Side-chain swaps in a nanobody designed against KhpA

The target is the RNA-binding protein KhpA from Verrucomicrobiota: MTQRKVVRSDTLFCIRTMEAELAIQEFLGYVVVQLIKHPEEASVVHEKDGERHLYKIRLHPDDAGRVIGRNGKTIGAIRSLAIASAQRHGIRIDVEIEDAED

The starting binder is a nanobody of 119 residues: QWQLVESGGGLVQAGGSLRLSCTASGFTLSDFDMGWYRQTAGNEREWVAFIKIDGTINYADSVKGRFTISRDNAKNTVYLQMNSLKPEDTAVYYCAAQRKFRGIKYQYWGQGTPVTVSS

A model of the two together, with the target as the first chain:
Amino acid sequence: MTQRKVVRSDTLFCIRTMEAELAIQEFLGYVVVQLIKHPEEASVVHEKDGERHLYKIRLHPDDAGRVIGRNGKTIGAIRSLAIASAQRHGIRIDVEIEDAED
Amino acid sequence: QWQLVESGGGLVQAGGSLRLSCTASGFTLSDFDMGWYRQTAGNEREWVAFIKIDGTINYADSVKGRFTISRDNAKNTVYLQMNSLKPEDTAVYYCAAQRKFRGIKYQYWGQGTPVTVSS
Repeated sequence: MTQRKVVRSDTLFCIRTMEAELAIQEFLGYVVVQLIKHPEEASVVHEKDGERHLYKIRLHPDDAGRVIGRNGKTIGAIRSLAIASAQRHGIRIDVEIEDAED
Repeated sequence: QWQLVESGGGLVQAGGSLRLSCTASGFTLSDFDMGWYRQTAGNEREWVAFIKIDGTINYADSVKGRFTISRDNAKNTVYLQMNSLKPEDTAVYYCAAQRKFRGIKYQYWGQGTPVTVSS
């Protein structure tokens, strides 16, 4: 007999499933870590302000350009994907880069 | 829906004590390093105390010997026992959760609970 608590979508499995807000945060971190050279200096900070969710991507100064990309195209794409996910779940988000250079 | 909810703040006279609580919902607090921070108007947020997943505890020098951080995993709650309070401890106190995954740090903040210490 195989105990498939995870398959039955019971309370334990649902408790371990990430909320959309937390999933968006991990998505941002996962993508960002692929683009940077100094992951030990990087973090994704999640703040909740009423119904608005702010994700601050903090980066070593040498990495900001890698995440921003030429004319902001890379961060723009990352932001668009995060917003599309947020819209599917009915939440409002913003994504910012902190300590970045132009 | 996840939340970190601080409570236990208020007005207390110098030399008094308060116990702050931070209860997590929507995630399991024992999977995270937990910390307390404080902020006064016009200043940067200041670290106060930290308890790691492995139980390691550290304090800022300004609160050592007066404040004690602890965690009750059964209640999904972290505490800050604040004794011998001084007027300079007046601040909004924030609970934060963090963990490291695949080389990057993820942080989550509560809304804060105000503490006022009167002389």

The site combines a helical face of the target, including Leu22, Gln25, Glu26 and Gly29, with a neighbouring strand running from Ala42 to Asp49. The nanobody's third variable loop, CDR3, pairs with this strand through backbone hydrogen bonds from Lys105 and Gln107, and framework Trp109 extends the pairing. Between them, binder Ile104, Tyr106 and Tyr108 rest against the helix. Numbering is sequential along each chain and follows no antibody scheme. All structures are computed, and each reported effect reflects an assessment of the predicted interface rather than a measurement.

The starting sequence is the initial working design, and the first variant applies Thr28Ser and Lys105Ile to it. Put simply, the swaps are predicted to make it stick less tightly. Binder Thr28, in CDR1, has no lasting contact, whereas Lys105 lies against target Ser43 and bonds to the backbone on either side. The variant cannot be placed reliably, so neither swap can be singled out, and both are dropped.

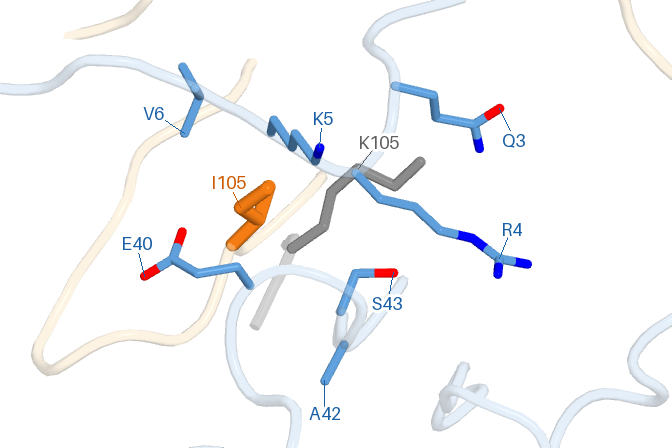
Lys105Ile near target Glu40, Ala42 and Ser43, with the old side chain gray, the new one orange and target residues blue. Each close-up shows one of several predicted models, with close polar atoms joined by dashes; the text counts only contacts that most of the models share.

The next design combines Ile104Val and Lys105Leu. In silico, this should lower affinity, so the starting sequence stays. Binder Ile104 rests on target Gly29 and Ala42. Valine may be too short to fill that space, while leucine removes a charge beside the strand, but the modelled complex is too uncertain to confirm either cause.

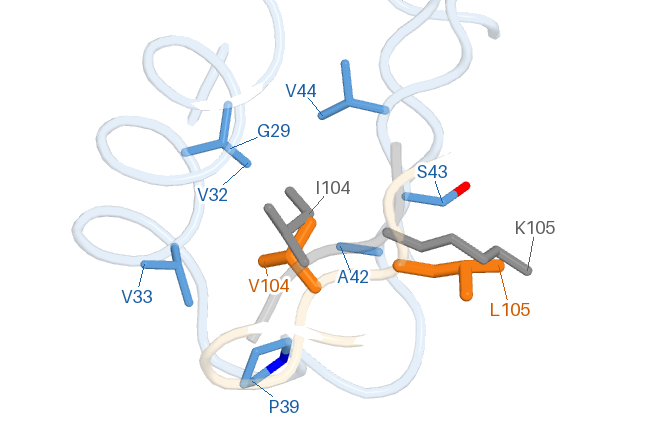
Ile104Val and Lys105Leu beside target Gly29, Val33, Ala42 and Ser43.

The Phe32Tyr and Gln107Glu mutant is expected to bind more avidly than the working design, and replaces it. Binder position 32, in CDR1, makes no steady contact with either ring. Glu107 keeps the glutamine's backbone bonds and adds packing and a hydrogen bond to target Ser43, whose hydroxyl suits a carboxylate. Binder Tyr106 also gains contact with target Val44, although Lys105 loses its bond to target Ala42. Glutamate is the plausible contributor, but its effect is not isolated.

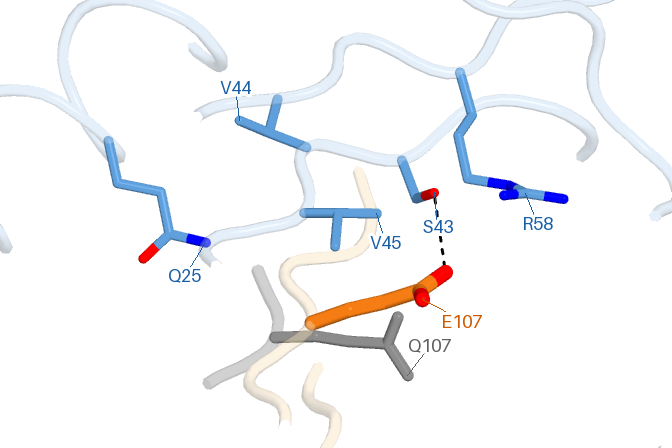
Gln107Glu with target Gln25, Ser43, Val44, Val45 and Arg58.

Gly103Met and Ile104Leu together loosen the predicted hold and are set aside. Binder Gly103 only grazes target Val33 and Pro39, while Ile104 sits against target Gly29, Val32 and Ala42. No dependable arrangement emerges for the variant. Methionine may crowd or stiffen the loop, or leucine's different branching may fit the nonpolar patch less well.

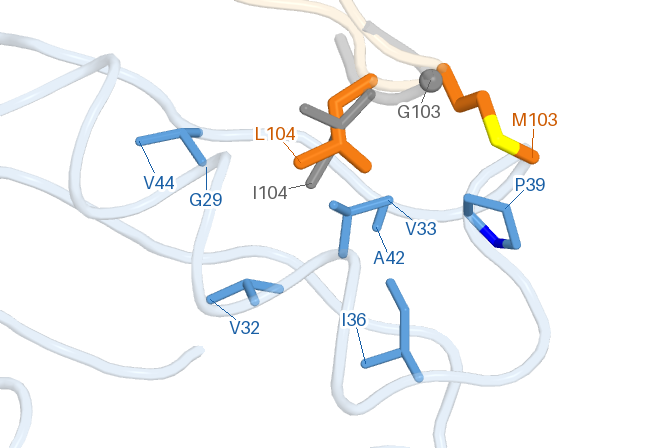
Gly103Met and Ile104Leu among target Gly29, Val32, Val33, Pro39 and Ala42.

In silico, Lys105Gln alone should lower affinity, and lysine is retained. Glutamine preserves both the packing on target Ser43 and the backbone bond to target Val44. Elsewhere, binder Glu107 gains a salt bridge to target Arg58, while binder Arg99 loses its own to target Glu26. That exchange may be unfavorable, but the local contacts do not explain the decline.

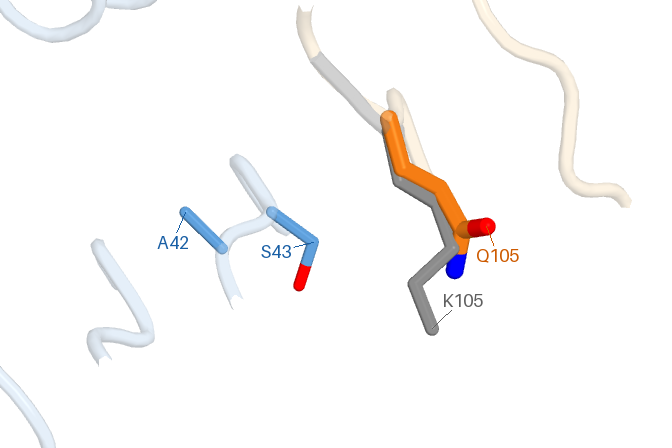
Lys105Gln next to target Ala42 and Ser43.

A mutant carrying Lys105Leu and Glu107Gln is predicted to bind far less avidly than the working design, and is discarded. Lys105 and Glu107 both pair with the target strand and touch its Ser43. The swaps remove both charges, including a carboxylate suited to that serine. This may unsettle the pairing, though the variant has no trustworthy placement to inspect.

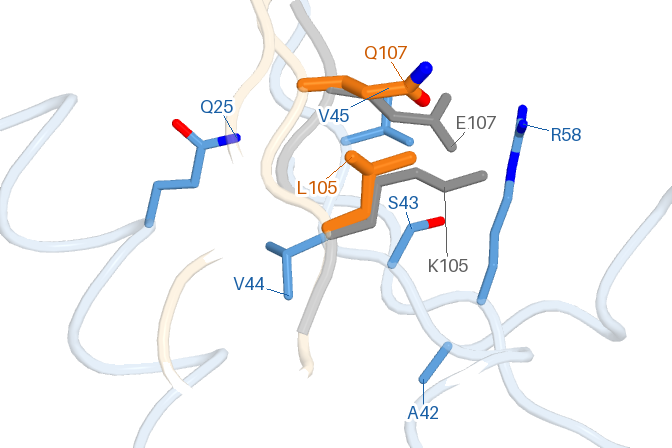
Lys105Leu and Glu107Gln along target Ala42, Ser43, Val44 and Val45.

Another design makes the single CDR3 swap Arg99Trp. Put simply, it is predicted to stick far more tightly, and it becomes the working design. Arginine offers a salt bridge to target Glu26, whereas tryptophan hydrogen-bonds to that residue and also lies against target Leu22 and Gln25. Its broad ring, which carries a hydrogen-bond donor, seems well matched to this partly nonpolar helix face. Binder Phe101 and Tyr108 gain contact with target Glu26 and His46 respectively, while binder Trp2 lets go of target His46 and Lys48.

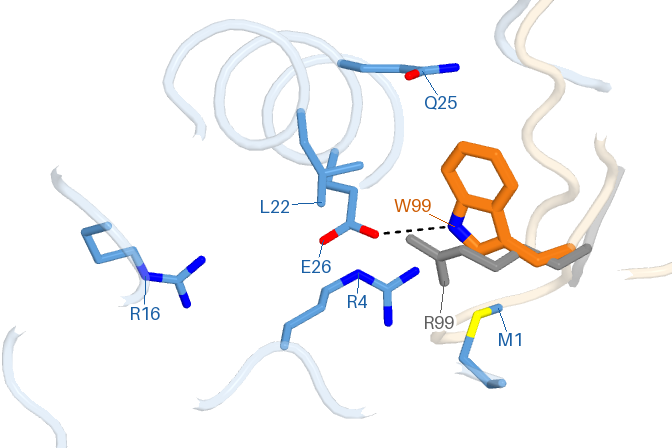
Arg99Trp with target Leu22, Gln25 and Glu26.

Computationally, Phe101Tyr with Tyr108Pro should lower affinity sharply, and neither is kept. The original rings lean on target Glu26 and His46 respectively, and their replacements cannot be located with confidence. Tyrosine adds only a hydroxyl, but proline removes a backbone NH and constrains the chain within the strand-pairing segment, making it the likelier, though unproven, cause.

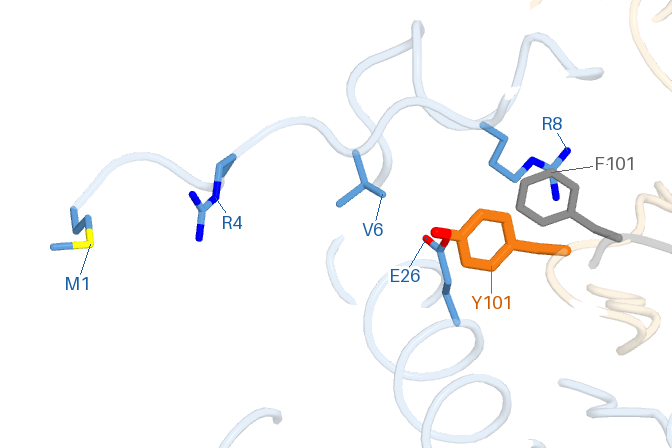
Phe101Tyr near target Arg4, Val6, Arg8 and Glu26.

The Trp99Ile mutant is expected to bind less avidly than the working design, so tryptophan stays. Isoleucine keeps none of the contacts with target Leu22, Gln25 and Glu26, and the binder shifts, bringing its Tyr108 against target Gln25. Hydrophobicity alone appears insufficient here, perhaps because reach and a hydrogen-bond donor also matter.

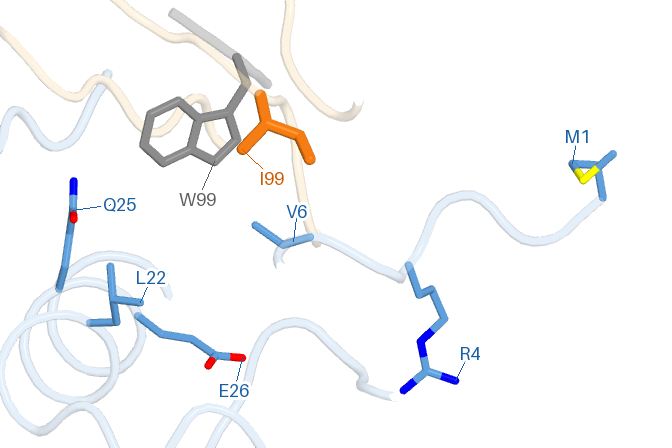
Trp99Ile with target Leu22, Gln25 and Glu26.

Ile104Gln and Lys105Arg make the modelled binder stick much less tightly, and are dropped. Glutamine still touches target Gly29 but trades target Val33 and Ala42 for Val44. Arginine keeps the lysine's strand contacts and adds a hydrogen bond to the backbone of target Glu40. A polar amide on a nonpolar patch may cost more than that bond returns, although the swaps are not tested separately.

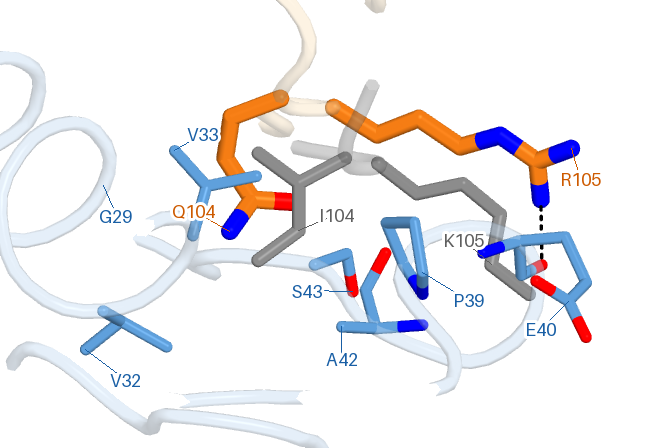
Ile104Gln and Lys105Arg beside target Gly29, Val33, Glu40, Ala42 and Ser43.

In silico, Tyr106Asn with Glu107Asp should greatly reduce affinity, leaving the working design unchanged. Binder Tyr106 spans helix and strand, touching target Gln25, Glu26, Gly29 and Val44 and hydrogen-bonding to the Glu26 backbone. Asparagine probably cannot cover that surface, and aspartate may fall short of target Ser43. Both explanations are tentative because the variant's position is unresolved.

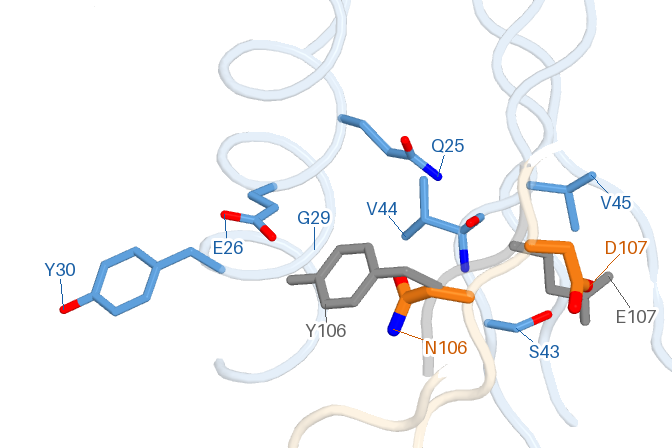
Tyr106Asn and Glu107Asp, laid onto the earlier design's pose, with target Gln25, Glu26, Gly29, Ser43 and Val44.

The Tyr32His mutant is predicted to bind less avidly than the working design and is not adopted. Neither side chain holds a steady contact with the target, so the interface offers no explanation. An indirect effect on the binder's loops is possible.

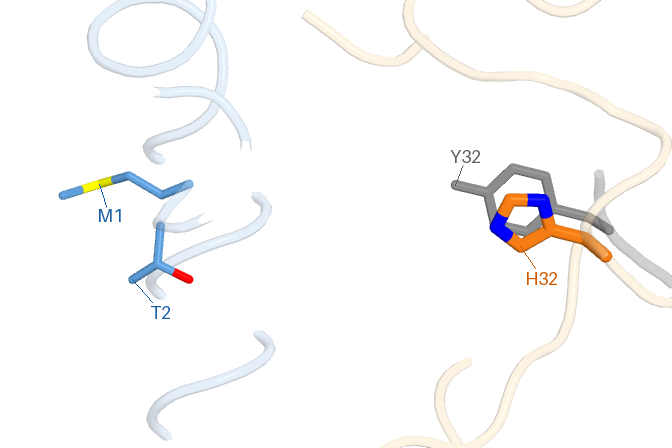
Tyr32His with target Met1 and Thr2.

The following design pairs Tyr32Ser with Tyr106Thr. Put simply, its computed grip is far weaker, and both tyrosines stay. Binder Tyr32 has no regular partner on the target, but Tyr106 bridges the target's helix and strand. No convincing complex forms in the prediction, plausibly because threonine is too small to replace that ring, though the serine may contribute.

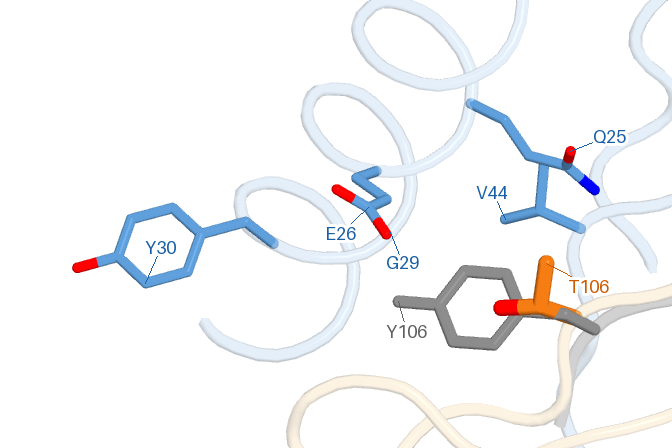
Tyr106Thr among target Gln25, Glu26, Gly29, Tyr30 and Val44.

Ile104His with Tyr106Asn should, by computation, lower affinity substantially, and the pair is rejected. Binder Ile104 and Tyr106 both cover target Gly29, whose lack of a side chain leaves room for bulky partners. The new contacts cannot be read reliably, but the more polar replacements probably lose much of that close packing.

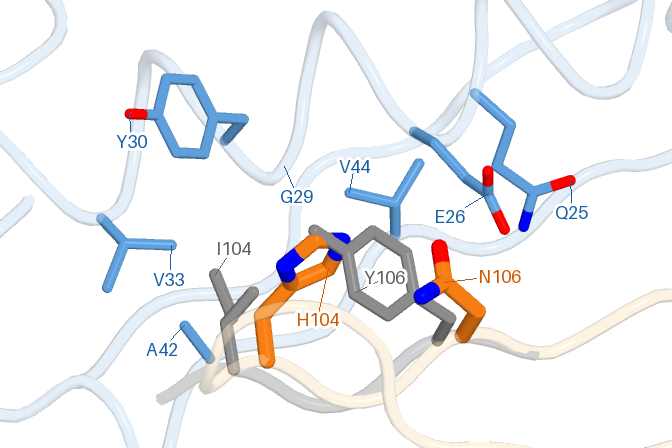
Ile104His and Tyr106Asn near target Glu26, Gly29, Val33, Ala42 and Val44.

The Trp99Phe and Lys105Ser mutant is expected to bind far less avidly than the working design, which again stands. Phenylalanine is aromatic but cannot donate tryptophan's hydrogen bond to target Glu26, and serine offers less surface than lysine to target Ser43. Either loss could matter, and the prediction settles on no clear binding arrangement.

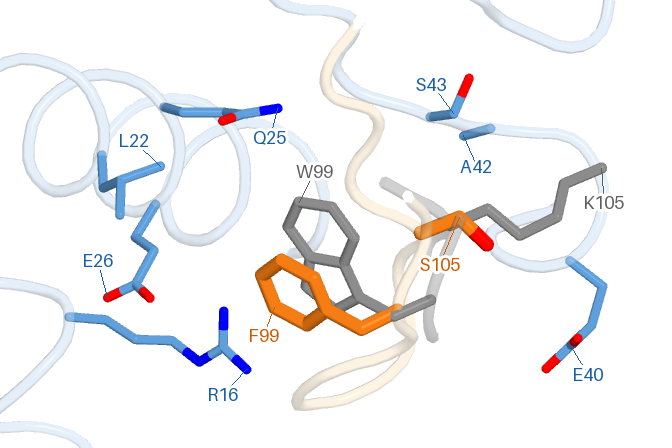
Trp99Phe and Lys105Ser with target Leu22, Gln25, Glu26 and Ser43.

Ile57Thr and Trp99Arg are predicted to make the binder stick far less tightly, and are not carried forward. Binder position 57, in CDR2, has no stable contact before or after. Arginine restores the salt bridge to target Glu26 but gives up the packing on target Leu22 and Gln25. This mirrors the earlier single swap and suggests that covering the helix is worth more than pairing charges.

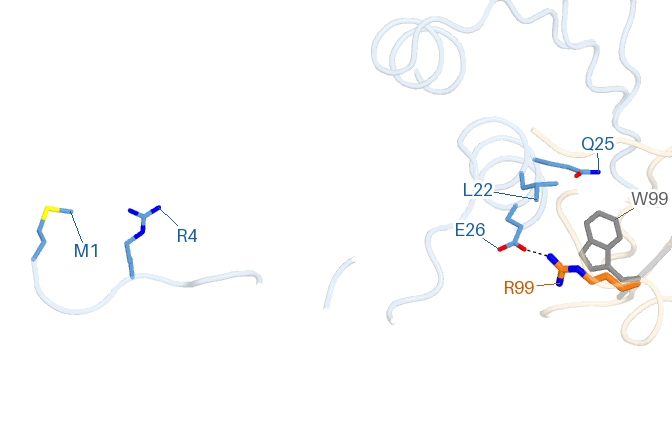
Trp99Arg with target Leu22, Gln25 and Glu26.

In silico, Thr56Lys with Tyr108Thr should raise affinity, and both enter the working design. Binder position 56, in CDR2, makes no persistent contact in either form. Thr108 keeps the tyrosine's contact with target His46 and adds a hydrogen bond to it, as a short hydroxyl side chain can. Binder Trp2 gains contact with target Glu21, while the bond from Glu107 to target Ser43, the packing of Trp109 on target Val45 and a salt bridge from binder Arg45 to target Glu47 disappear. The new hydrogen bond may explain the gain, but neither swap is isolated.

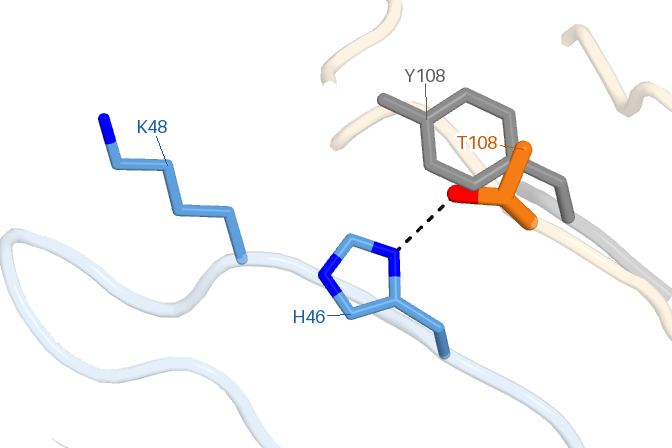
Tyr108Thr beside target His46 and Lys48.

The Tyr32Arg and Tyr106Ile mutant is predicted to bind much less avidly than the working design, and is discarded. Binder position 32 still has no steady partner. Ile106 touches target Gln25 and Val44 but loses target Glu26 and Gly29, along with the tyrosine's hydrogen bond. Binder Trp99 also loses its hold on target Gln25 and Glu26, suggesting that the two aromatic residues support each other on the helix.

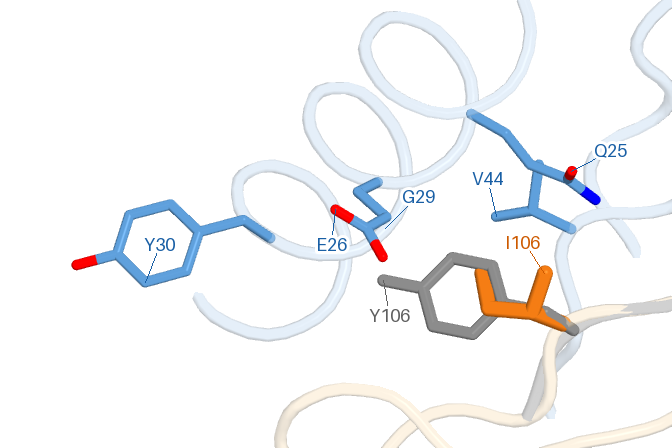
Tyr106Ile among target Gln25, Glu26, Gly29, Tyr30 and Val44.

The best design overall carries Phe32Tyr, Thr56Lys, Arg99Trp, Gln107Glu and Tyr108Thr. Its interface is modelled with confidence, and its predicted binding is far better than that of the starting nanobody.

Its sequence is: QWQLVESGGGLVQAGGSLRLSCTASGFTLSDYDMGWYRQTAGNEREWVAFIKIDGKINYADSVKGRFTISRDNAKNTVYLQMNSLKPEDTAVYYCAAQWKFRGIKYETWGQGTPVTVSS

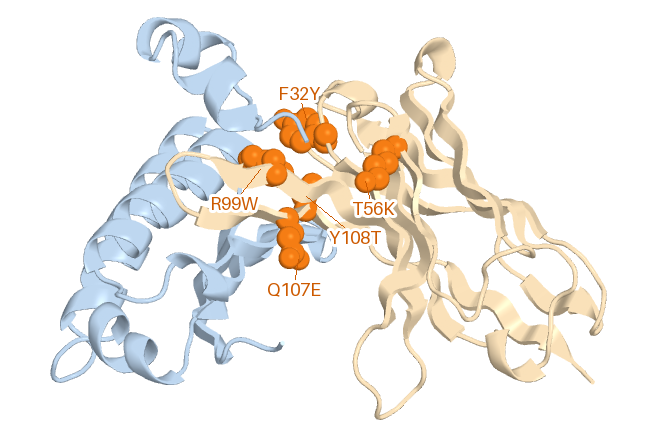
The whole final complex, with the target pale blue, the binder pale orange and side chains that differ from the start as orange spheres.

The predictions favor a binder that pairs its backbone with the target strand at Val44 and His46, through binder positions 105, 107 and 109, while covering the adjacent helix with large side chains. The clearest preference is for tryptophan at 99, which packs against target Leu22 and Gln25 and bonds to target Glu26. Paired swaps also point to tyrosine at 106, spanning helix and strand, and isoleucine at 104, on the nonpolar patch around target Gly29. Along the strand, the favored residues are lysine at 105 and, less certainly, glutamate at 107 and a small hydrogen-bonding threonine at 108.

The same predictions argue against smaller or charged replacements for Trp99, smaller residues at 106, polar ones at 104 and proline in the paired segment. Every design that replaces binder Lys105 or Tyr32 also fares worse, even where the local contacts look unchanged. Above all, they favor keeping the helix closely covered, since neither a salt bridge nor an extra hydrogen bond appears to make up for losing that packing.